Designing a minibinder for a TonB C-terminal domain-containing protein

How can a small helical protein grip a surface where oily side chains, charged groups and exposed backbone lie side by side? Covering nonpolar atoms is generally favorable, but polar groups stripped of water need new partners. That is the problem at this site on a TonB C-terminal domain-containing protein from Elizabethkingia.

Target sequence: MRNKLLYLIIIFFGVCGYSQNHIKPAIGYLHVKDILSARTQKKVDELSKCPESKDENVEILCCGAKRDVYFKEGGTYLFRLLLSQYLQFPDNINFGENTFTFIIKKNGRIGSFEMIKETDKRIRKVIKEVLRKDIFQNWSPASYYRIKVISKVTMSIYIDTDYSKYNVQ

Starting binder, 85 residues: SLTKGDLEYIIAMAKILYEDLEEKYGDELSVEEENERVYERLLKELEPEQQVELREIYNKGKKEDERTGKIRTLYELVEEYKASQ

The two are predicted to dock like this:
Amino acid sequence: MRNKLLYLIIIFFGVCGYSQNHIKPAIGYLHVKDILSARTQKKVDELSKCPESKDENVEILCCGAKRDVYFKEGGTYLFRLLLSQYLQFPDNINFGENTFTFIIKKNGRIGSFEMIKETDKRIRKVIKEVLRKDIFQNWSPASYYRIKVISKVTMSIYIDTDYSKYNVQ
Amino acid sequence: SLTKGDLEYIIAMAKILYEDLEEKYGDELSVEEENERVYERLLKELEPEQQVELREIYNKGKKEDERTGKIRTLYELVEEYKASQ
């Protein structure tokens, strides 16, 4: 009899915990800027000079050398889909566009998270904690002629009740 | 000299380096100690002429901060320098 009551209490608290209302944001597009050191830029400039190597029977892939940053297994589409699944906010959160940046490091992990525009101070912590999860730490860094570089990502999320007015998918 | 692109790289790398120090040491380091470590690490990324310019930015900033009593991070100093260009 006591075990059945305790079991009912545990189930009841679990169900009540899941009954809180949450707002899910719309996820904007990623805007990526590669950031090269001066030393790396000089080397890239040298390697971009393709034509003289043809006369020496040297095979060169100099014109196709840039690789964009890539979220492994599905690119930015998968990244945005996962963010849409993981991000949720309390229903009393302030509405609007929240813009943030982060760095894709040379090892493919996220660093240097910053809010650029925020409607509610609680949003920063939620986004930062979600982005720290291992599922979001799986990037191929950008590279130029196989030289890995860091990249700055800028993007927005939108918190509202009607998303028809935003350019999101 | 330091281009706007060089300054942007320095700012981004500085922020990463401060995060690494905070993860490793927590609150054990003063801002001044963190600044010195980040500064030394960034110099390794620069050519000699650029090192001179970063040194001037850092030393000028430290002197100003001594007068005001508010210690700015290295990336704040470089951000202000970049904005003045």

Every structure and outcome here comes from computation, and none from a laboratory measurement. Each trial makes an edit to the running best and is compared with it.

Trial 1. Binder Tyr9, in helix 1, rests against target Ile35, Leu36, Ser37 and Ile150. Would p.Tyr9His likely compromise the binder's hold on the target?

Prediction: Yes, likely severely, so Tyr9 stays. The variant cannot be placed on the target with confidence. Histidine's smaller, more polar ring probably suits this largely nonpolar patch poorly.

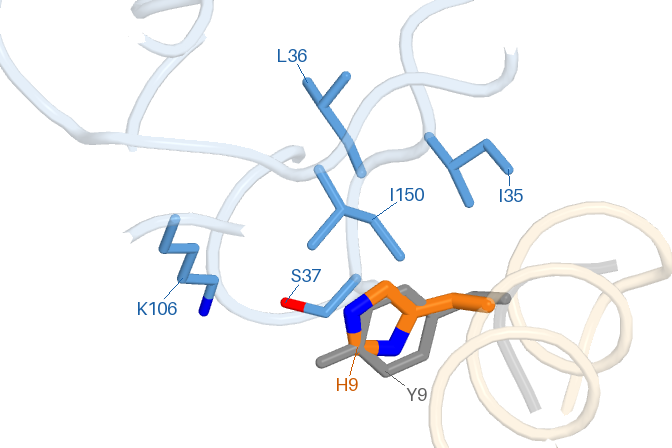
The p.Tyr9His edit, with the old side chain gray, the new one orange, and target Ile35, Leu36, Ser37, Lys106 and Ile150 blue. Each close-up shows one of several predicted models, with close polar atoms joined by dashes; the text counts only contacts that most of the models share.

Trial 2. The edit p.Tyr9Val puts a short, branched side chain where the binder's ring meets that same patch. Does binding rise?

Prediction: No, it falls, and the edit is dropped. No reliable bound arrangement emerges. Valine is nonpolar, but presumably cannot cover the surface that a broad ring does.

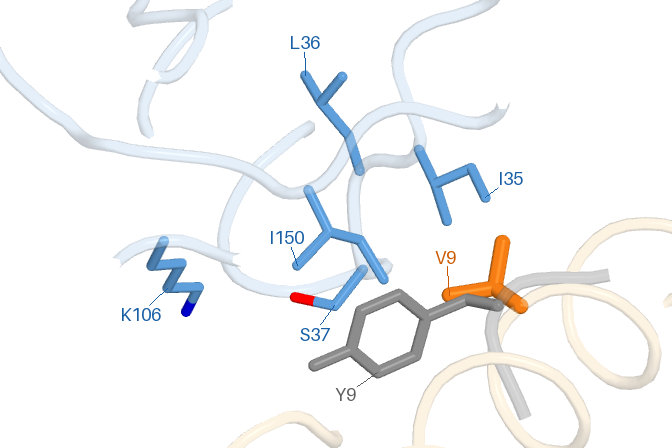
The p.Tyr9Val edit beside target Ile35, Leu36, Ser37, Lys106 and Ile150.

Trial 3. Binder Arg55, in helix 3, has no consistent contact with the target. Can the p.Arg55Phe variant out-bind the running best?

Prediction: No, it falls far short, and Arg55 remains. The binder's placement becomes uncertain. The contacts do not explain this, though trading a charge for an oily ring might disturb the binder's own fold.

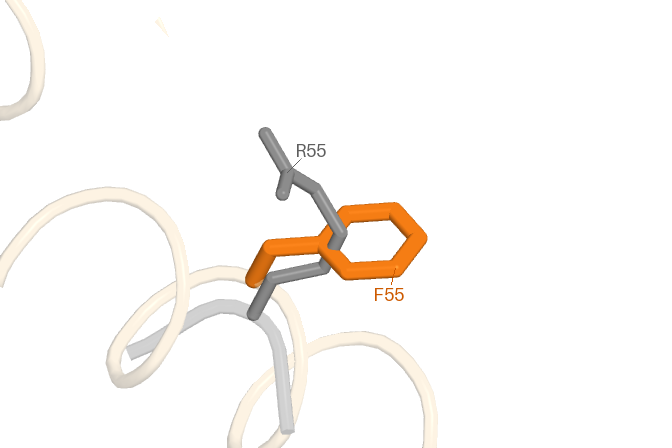
The p.Arg55Phe edit, with no target residue near enough to draw.

Trial 4. Binder Glu8, in helix 1, forms a salt bridge with target Lys33. Is there any binding benefit from p.Glu8Asp?

Prediction: None. It is a liability and is set aside. Asp8 only grazes target Lys33 and Ile35. Aspartate keeps the charge but is one carbon shorter, which probably leaves the bridge out of reach.

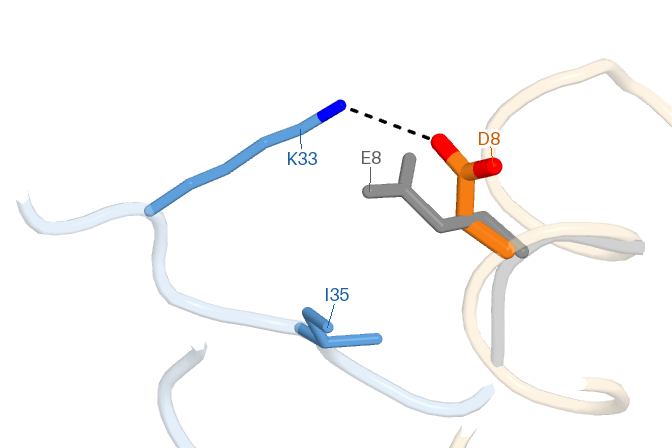
The p.Glu8Asp edit beside target Lys33 and Ile35.

Trial 5. Binder Glu19, in helix 1, lies against target Ser112 and hydrogen-bonds to its backbone. Is binding preserved, improved or reduced following p.Glu19Asp?

Prediction: Improved, and the edit is carried forward. Asp19 still touches Ser112 but trades the hydrogen bond for a salt bridge with target Arg132. Elsewhere, binder Ile16 gains contact with target Ile150, while binder Lys44 loses its backbone hydrogen bond to target Arg39. The shorter acid may let helix 1 settle more favorably.

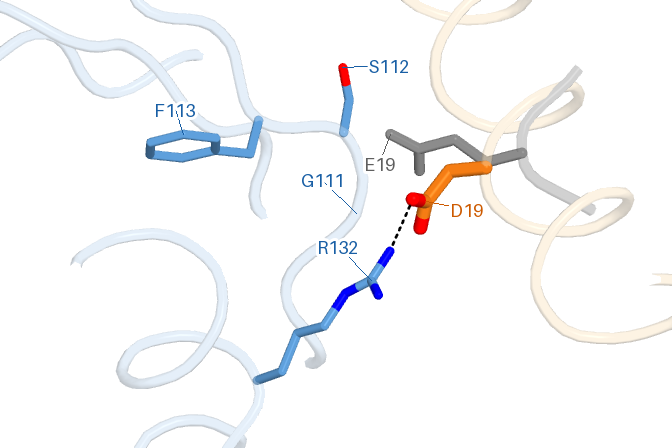
The p.Glu19Asp edit beside target Gly111, Ser112, Phe113 and Arg132.

Trial 6. Binder Ile16, in helix 1, sits against target Ile103, Lys105 and Ile150. Would p.Ile16Leu likely compromise the binder's hold?

Prediction: Unlikely; the hold would probably tighten, and Leu16 joins the running best. It keeps those partners and also reaches target Gly111 and Ser112. Leucine branches farther from the backbone, which seems to fit this surface better. The gain comes despite lost contacts between binder Tyr9 and target Ile150 and between binder Asp19 and target Ser112, and a lost salt bridge from binder Asp20 to target Lys105.

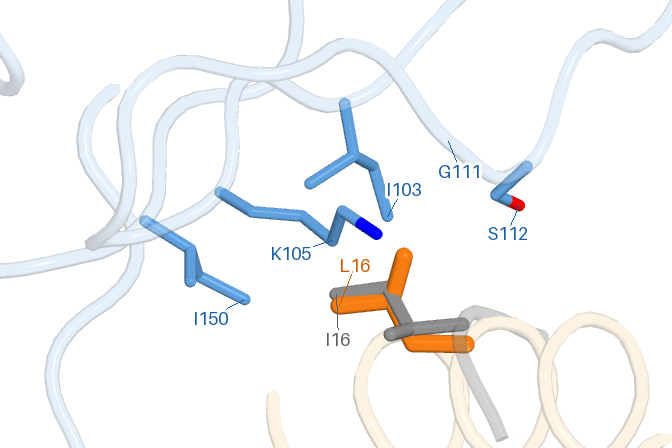
The p.Ile16Leu edit among target Ile103, Lys105, Gly111, Ser112 and Ile150.

Trial 7. Binder Leu16 now nestles among target Ile103, Lys105, Gly111, Ser112 and Ile150. Does binding rise after p.Leu16Ser?

Prediction: No, it falls sharply, so leucine is retained. The variant has no dependable position on the target. Small, polar serine probably leaves the target's isoleucines uncovered.

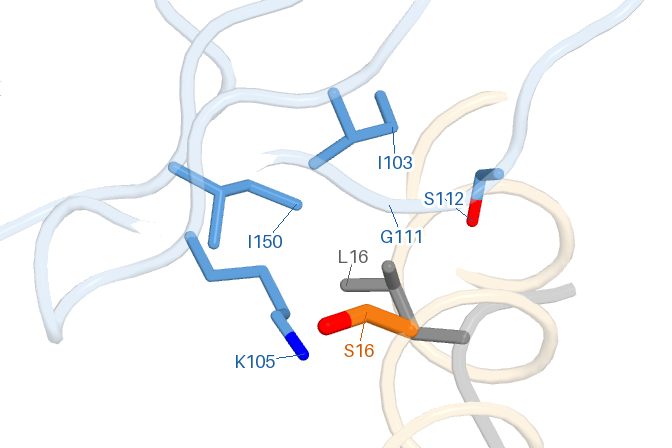
The p.Leu16Ser edit among target Ile103, Lys105, Gly111, Ser112 and Ile150.

Trial 8. The target neighbors of binder Leu16 include positively charged Lys105 as well as Ile103 and Ile150. Can the p.Leu16Glu variant out-bind the running best?

Prediction: No, it falls far short and is discarded. No convincing complex emerges. Burying a carboxylate against isoleucines likely costs more than any attraction to the lysine repays.

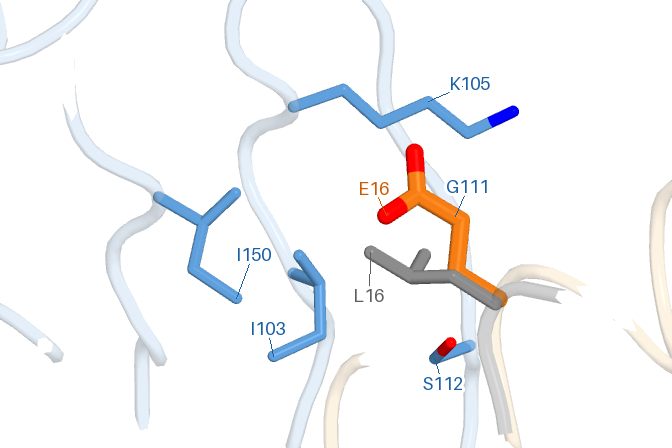
The p.Leu16Glu edit among target Ile103, Lys105, Gly111, Ser112 and Ile150.

Trial 9. Binder Val31, in helix 2, makes no lasting contact with the target. Is there any binding benefit from p.Val31Lys?

Prediction: Yes, a predicted benefit, and Lys31 is kept. It has no regular target partner either, so the contacts offer no explanation. Lysine generally favors helices more than valine does and might steady helix 2.

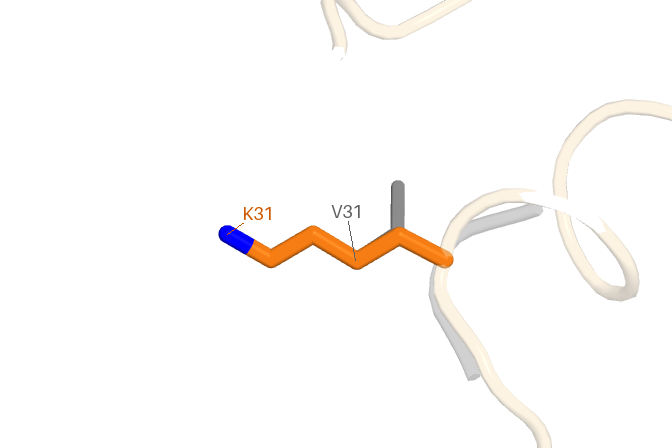
The p.Val31Lys edit, with no target residue close enough to show.

Trial 10. Binder Asp27 lies in a loop and has no stable partner on the target. Is binding preserved, improved or reduced following p.Asp27Gly?

Prediction: Preserved, more or less, and the running best keeps Asp27. Gly27 likewise makes no consistent target contact, suggesting that this side chain matters little to the interface.

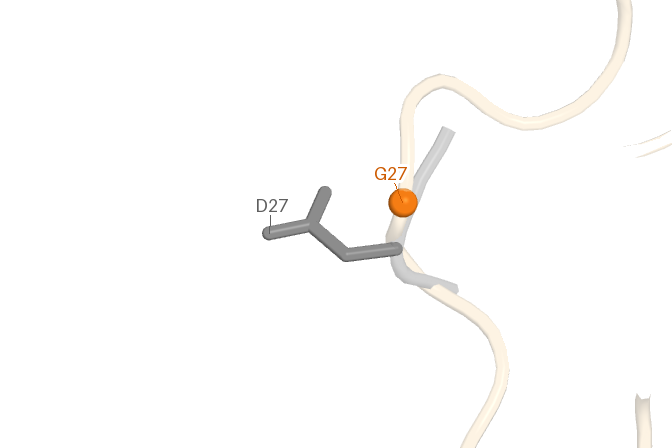
The p.Asp27Gly edit, with no target residue near enough to draw.

Trial 11. Binder Lys15, in helix 1, forms a salt bridge with target Glu114. Would p.Lys15Asn likely compromise the binder's hold?

Prediction: Yes, it likely would, so Lys15 stays. Asn15 merely brushes target Ser112 and Glu114. A short, neutral amide cannot replace the charge pair, which probably accounts for the decline.

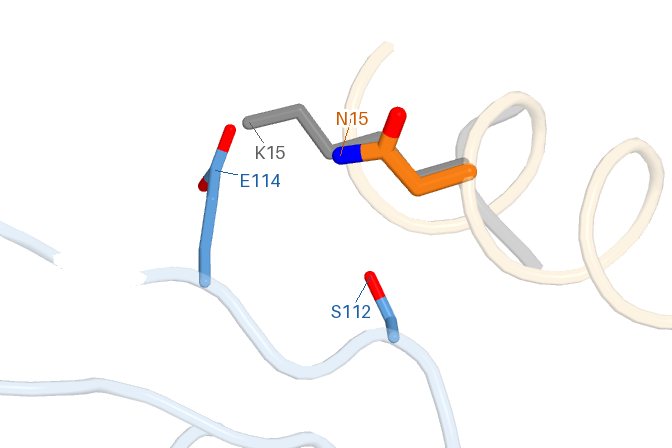
The p.Lys15Asn edit beside target Ser112 and Glu114.

Trial 12. Binder Tyr9 now lies against target Ile35, Leu36 and Ser37. Does binding rise after p.Tyr9Phe, which removes its hydroxyl group?

Prediction: Yes, it rises, and Phe9 is carried forward. The ring keeps the same partners. Binder Asp20 regains its salt bridge with target Lys105, and the backbones of binder Lys44 and Leu46 gain hydrogen bonds to target Arg39. The hydroxyl appears dispensable, and removing it may let the whole binder seat better.

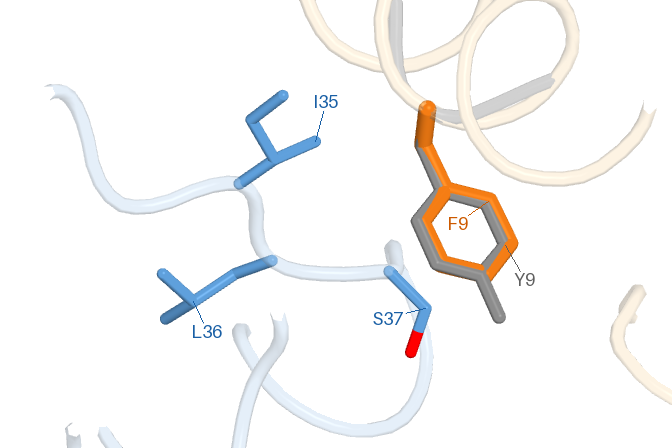
The p.Tyr9Phe edit beside target Ile35, Leu36 and Ser37.

Trial 13. With Phe9 and Lys31 in the binder, its Leu16 still meets target Ile103, Lys105, Gly111, Ser112 and Ile150. Can the p.Leu16Glu variant out-bind the running best in this setting?

Prediction: No, it again falls far short, and Leu16 remains. The bound arrangement is once more uncertain. Gains elsewhere apparently cannot offset a charge at this nonpolar spot.

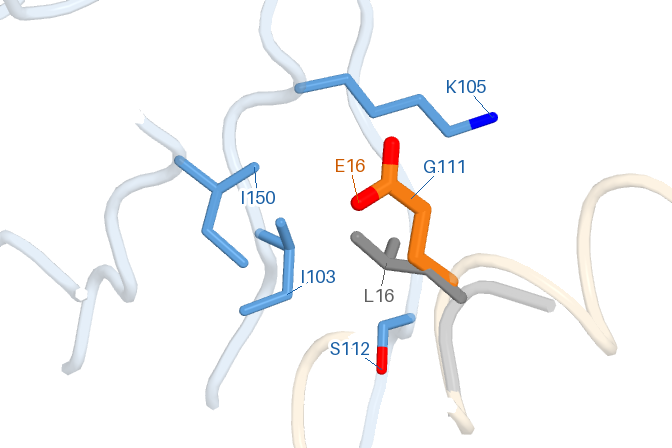
The p.Leu16Glu edit among target Ile103, Lys105, Gly111, Ser112 and Ile150.

Trial 14. Binder Phe9 covers target Ile35, Leu36 and Ser37. Is there any binding benefit from p.Phe9Leu?

Prediction: None. It is a major liability, so Phe9 stays. The variant cannot be positioned reliably. Together with the histidine and valine results, this suggests that the patch favors a flat, six-membered aromatic ring, and that oiliness alone is insufficient.

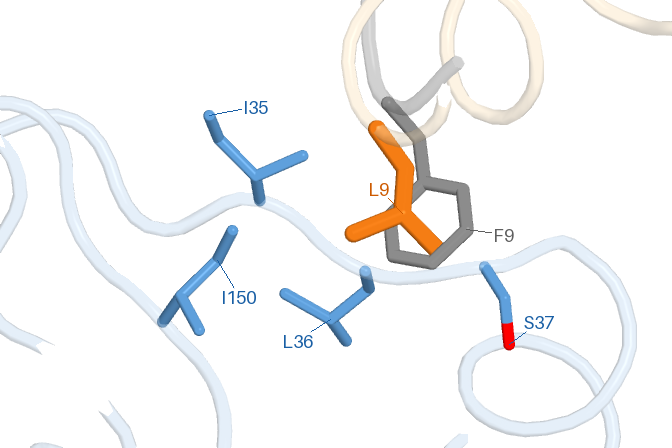
The p.Phe9Leu edit beside target Ile35, Leu36, Ser37 and Ile150.

Trial 15. Binder Leu16 spans target Ile103, Lys105, Gly111, Ser112 and Ile150. Is binding preserved, improved or reduced following p.Leu16Met?

Prediction: Greatly reduced, and the edit is dropped. Met16 keeps only target Ile103 and Lys105 as partners. Its flexible, unbranched chain probably fails to fill the space as leucine's forked tip does.

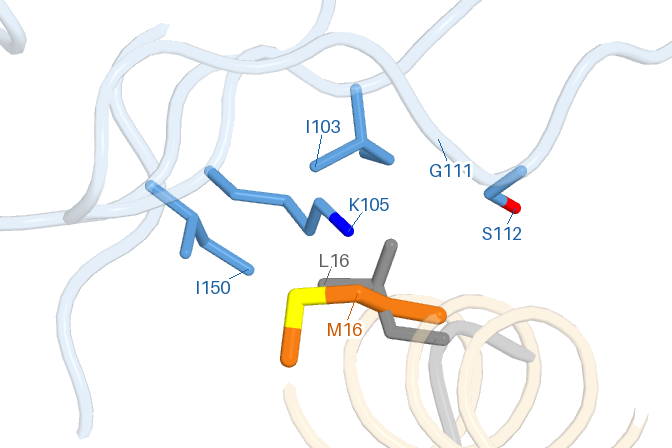
The p.Leu16Met edit among target Ile103, Lys105, Gly111, Ser112 and Ile150.

Trial 16. Binder Glu45, in helix 2, only skims target Ser37, Arg39 and Lys106. Would p.Glu45Gln likely compromise the binder's hold?

Prediction: Yes, it likely would, and Glu45 is retained. Gln45 keeps just a glancing contact with Arg39. Binder Asp20 loses its salt bridge with target Lys105, and binder Lys44 its backbone hydrogen bond to target Arg39. The negative charge may help orient the binder toward this positive region even without close contact.

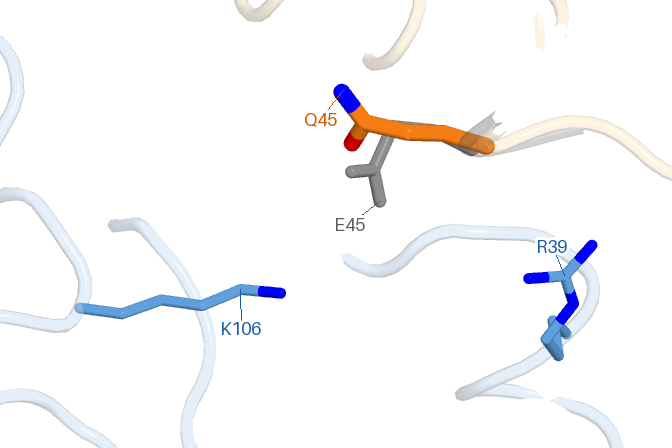
The p.Glu45Gln edit beside target Arg39 and Lys106.

Trial 17. Binder Lys15 lies along target Glu114 and forms a salt bridge with it. Does binding rise after p.Lys15Tyr?

Prediction: No, it falls steeply, so Lys15 stays. Tyr15 still leans on Glu114, but the bridge is gone. The links from binder Asp20 to target Lys105 and from the binder's Lys44 backbone to target Arg39 also disappear. As with asparagine, the missing positive charge is a likely cause, and the bulky ring may additionally shift the binder.

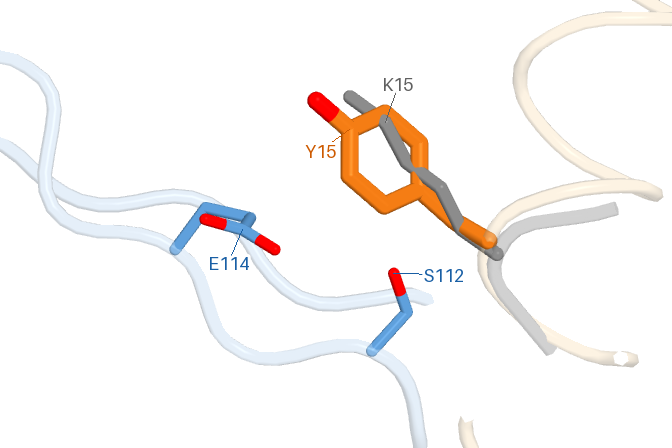
The p.Lys15Tyr edit beside target Ser112 and Glu114.

The best design overall carries p.Tyr9Phe + p.Ile16Leu + p.Glu19Asp + p.Val31Lys. It is predicted to bind far better than the starting binder, and its interface is modelled with confidence.

Final binder: SLTKGDLEFIIAMAKLLYDDLEEKYGDELSKEEENERVYERLLKELEPEQQVELREIYNKGKKEDERTGKIRTLYELVEEYKASQ

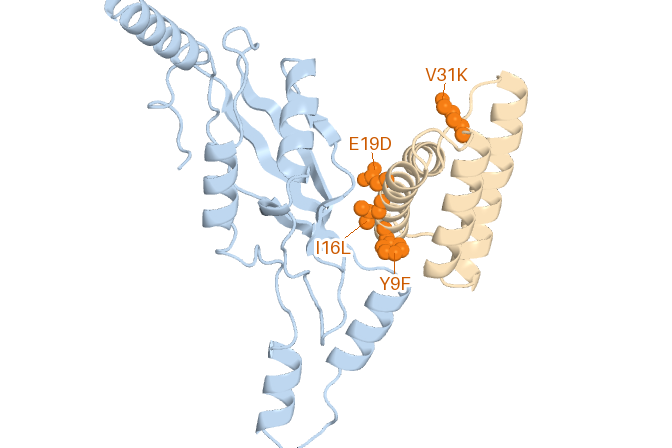
The whole final complex, with the target pale blue, the binder pale orange and the side chains that differ from the start as orange spheres.

The predictions favor a binder whose helix 1 presents closely fitted nonpolar side chains: phenylalanine at position 9 against target Ile35, Leu36 and Ser37, and leucine at position 16 among target Ile103, Lys105, Gly111, Ser112 and Ile150.

Around these, they favor complementary charges, with binder Glu8 reaching target Lys33, binder Lys15 pairing with target Glu114, and an acid at binder position 45 near target Arg39 and Lys106. Aspartate is preferred to glutamate at binder position 19, although in the final model it hydrogen-bonds to the backbone of target Ser112 instead of bridging to Arg132. Binder Asp20 pairs with target Lys105, while binder Glu47 and the backbones of Lys44 and Leu46 hold target Arg39, but no edit tests these positions directly. Away from the interface, binder Lys31 and Arg55 are favored for reasons that remain unclear.

The predictions argue against serine, glutamate or methionine at binder position 16, histidine or an aliphatic side chain at 9, a shorter acid at 8, and loss of the charge at 15 or 45.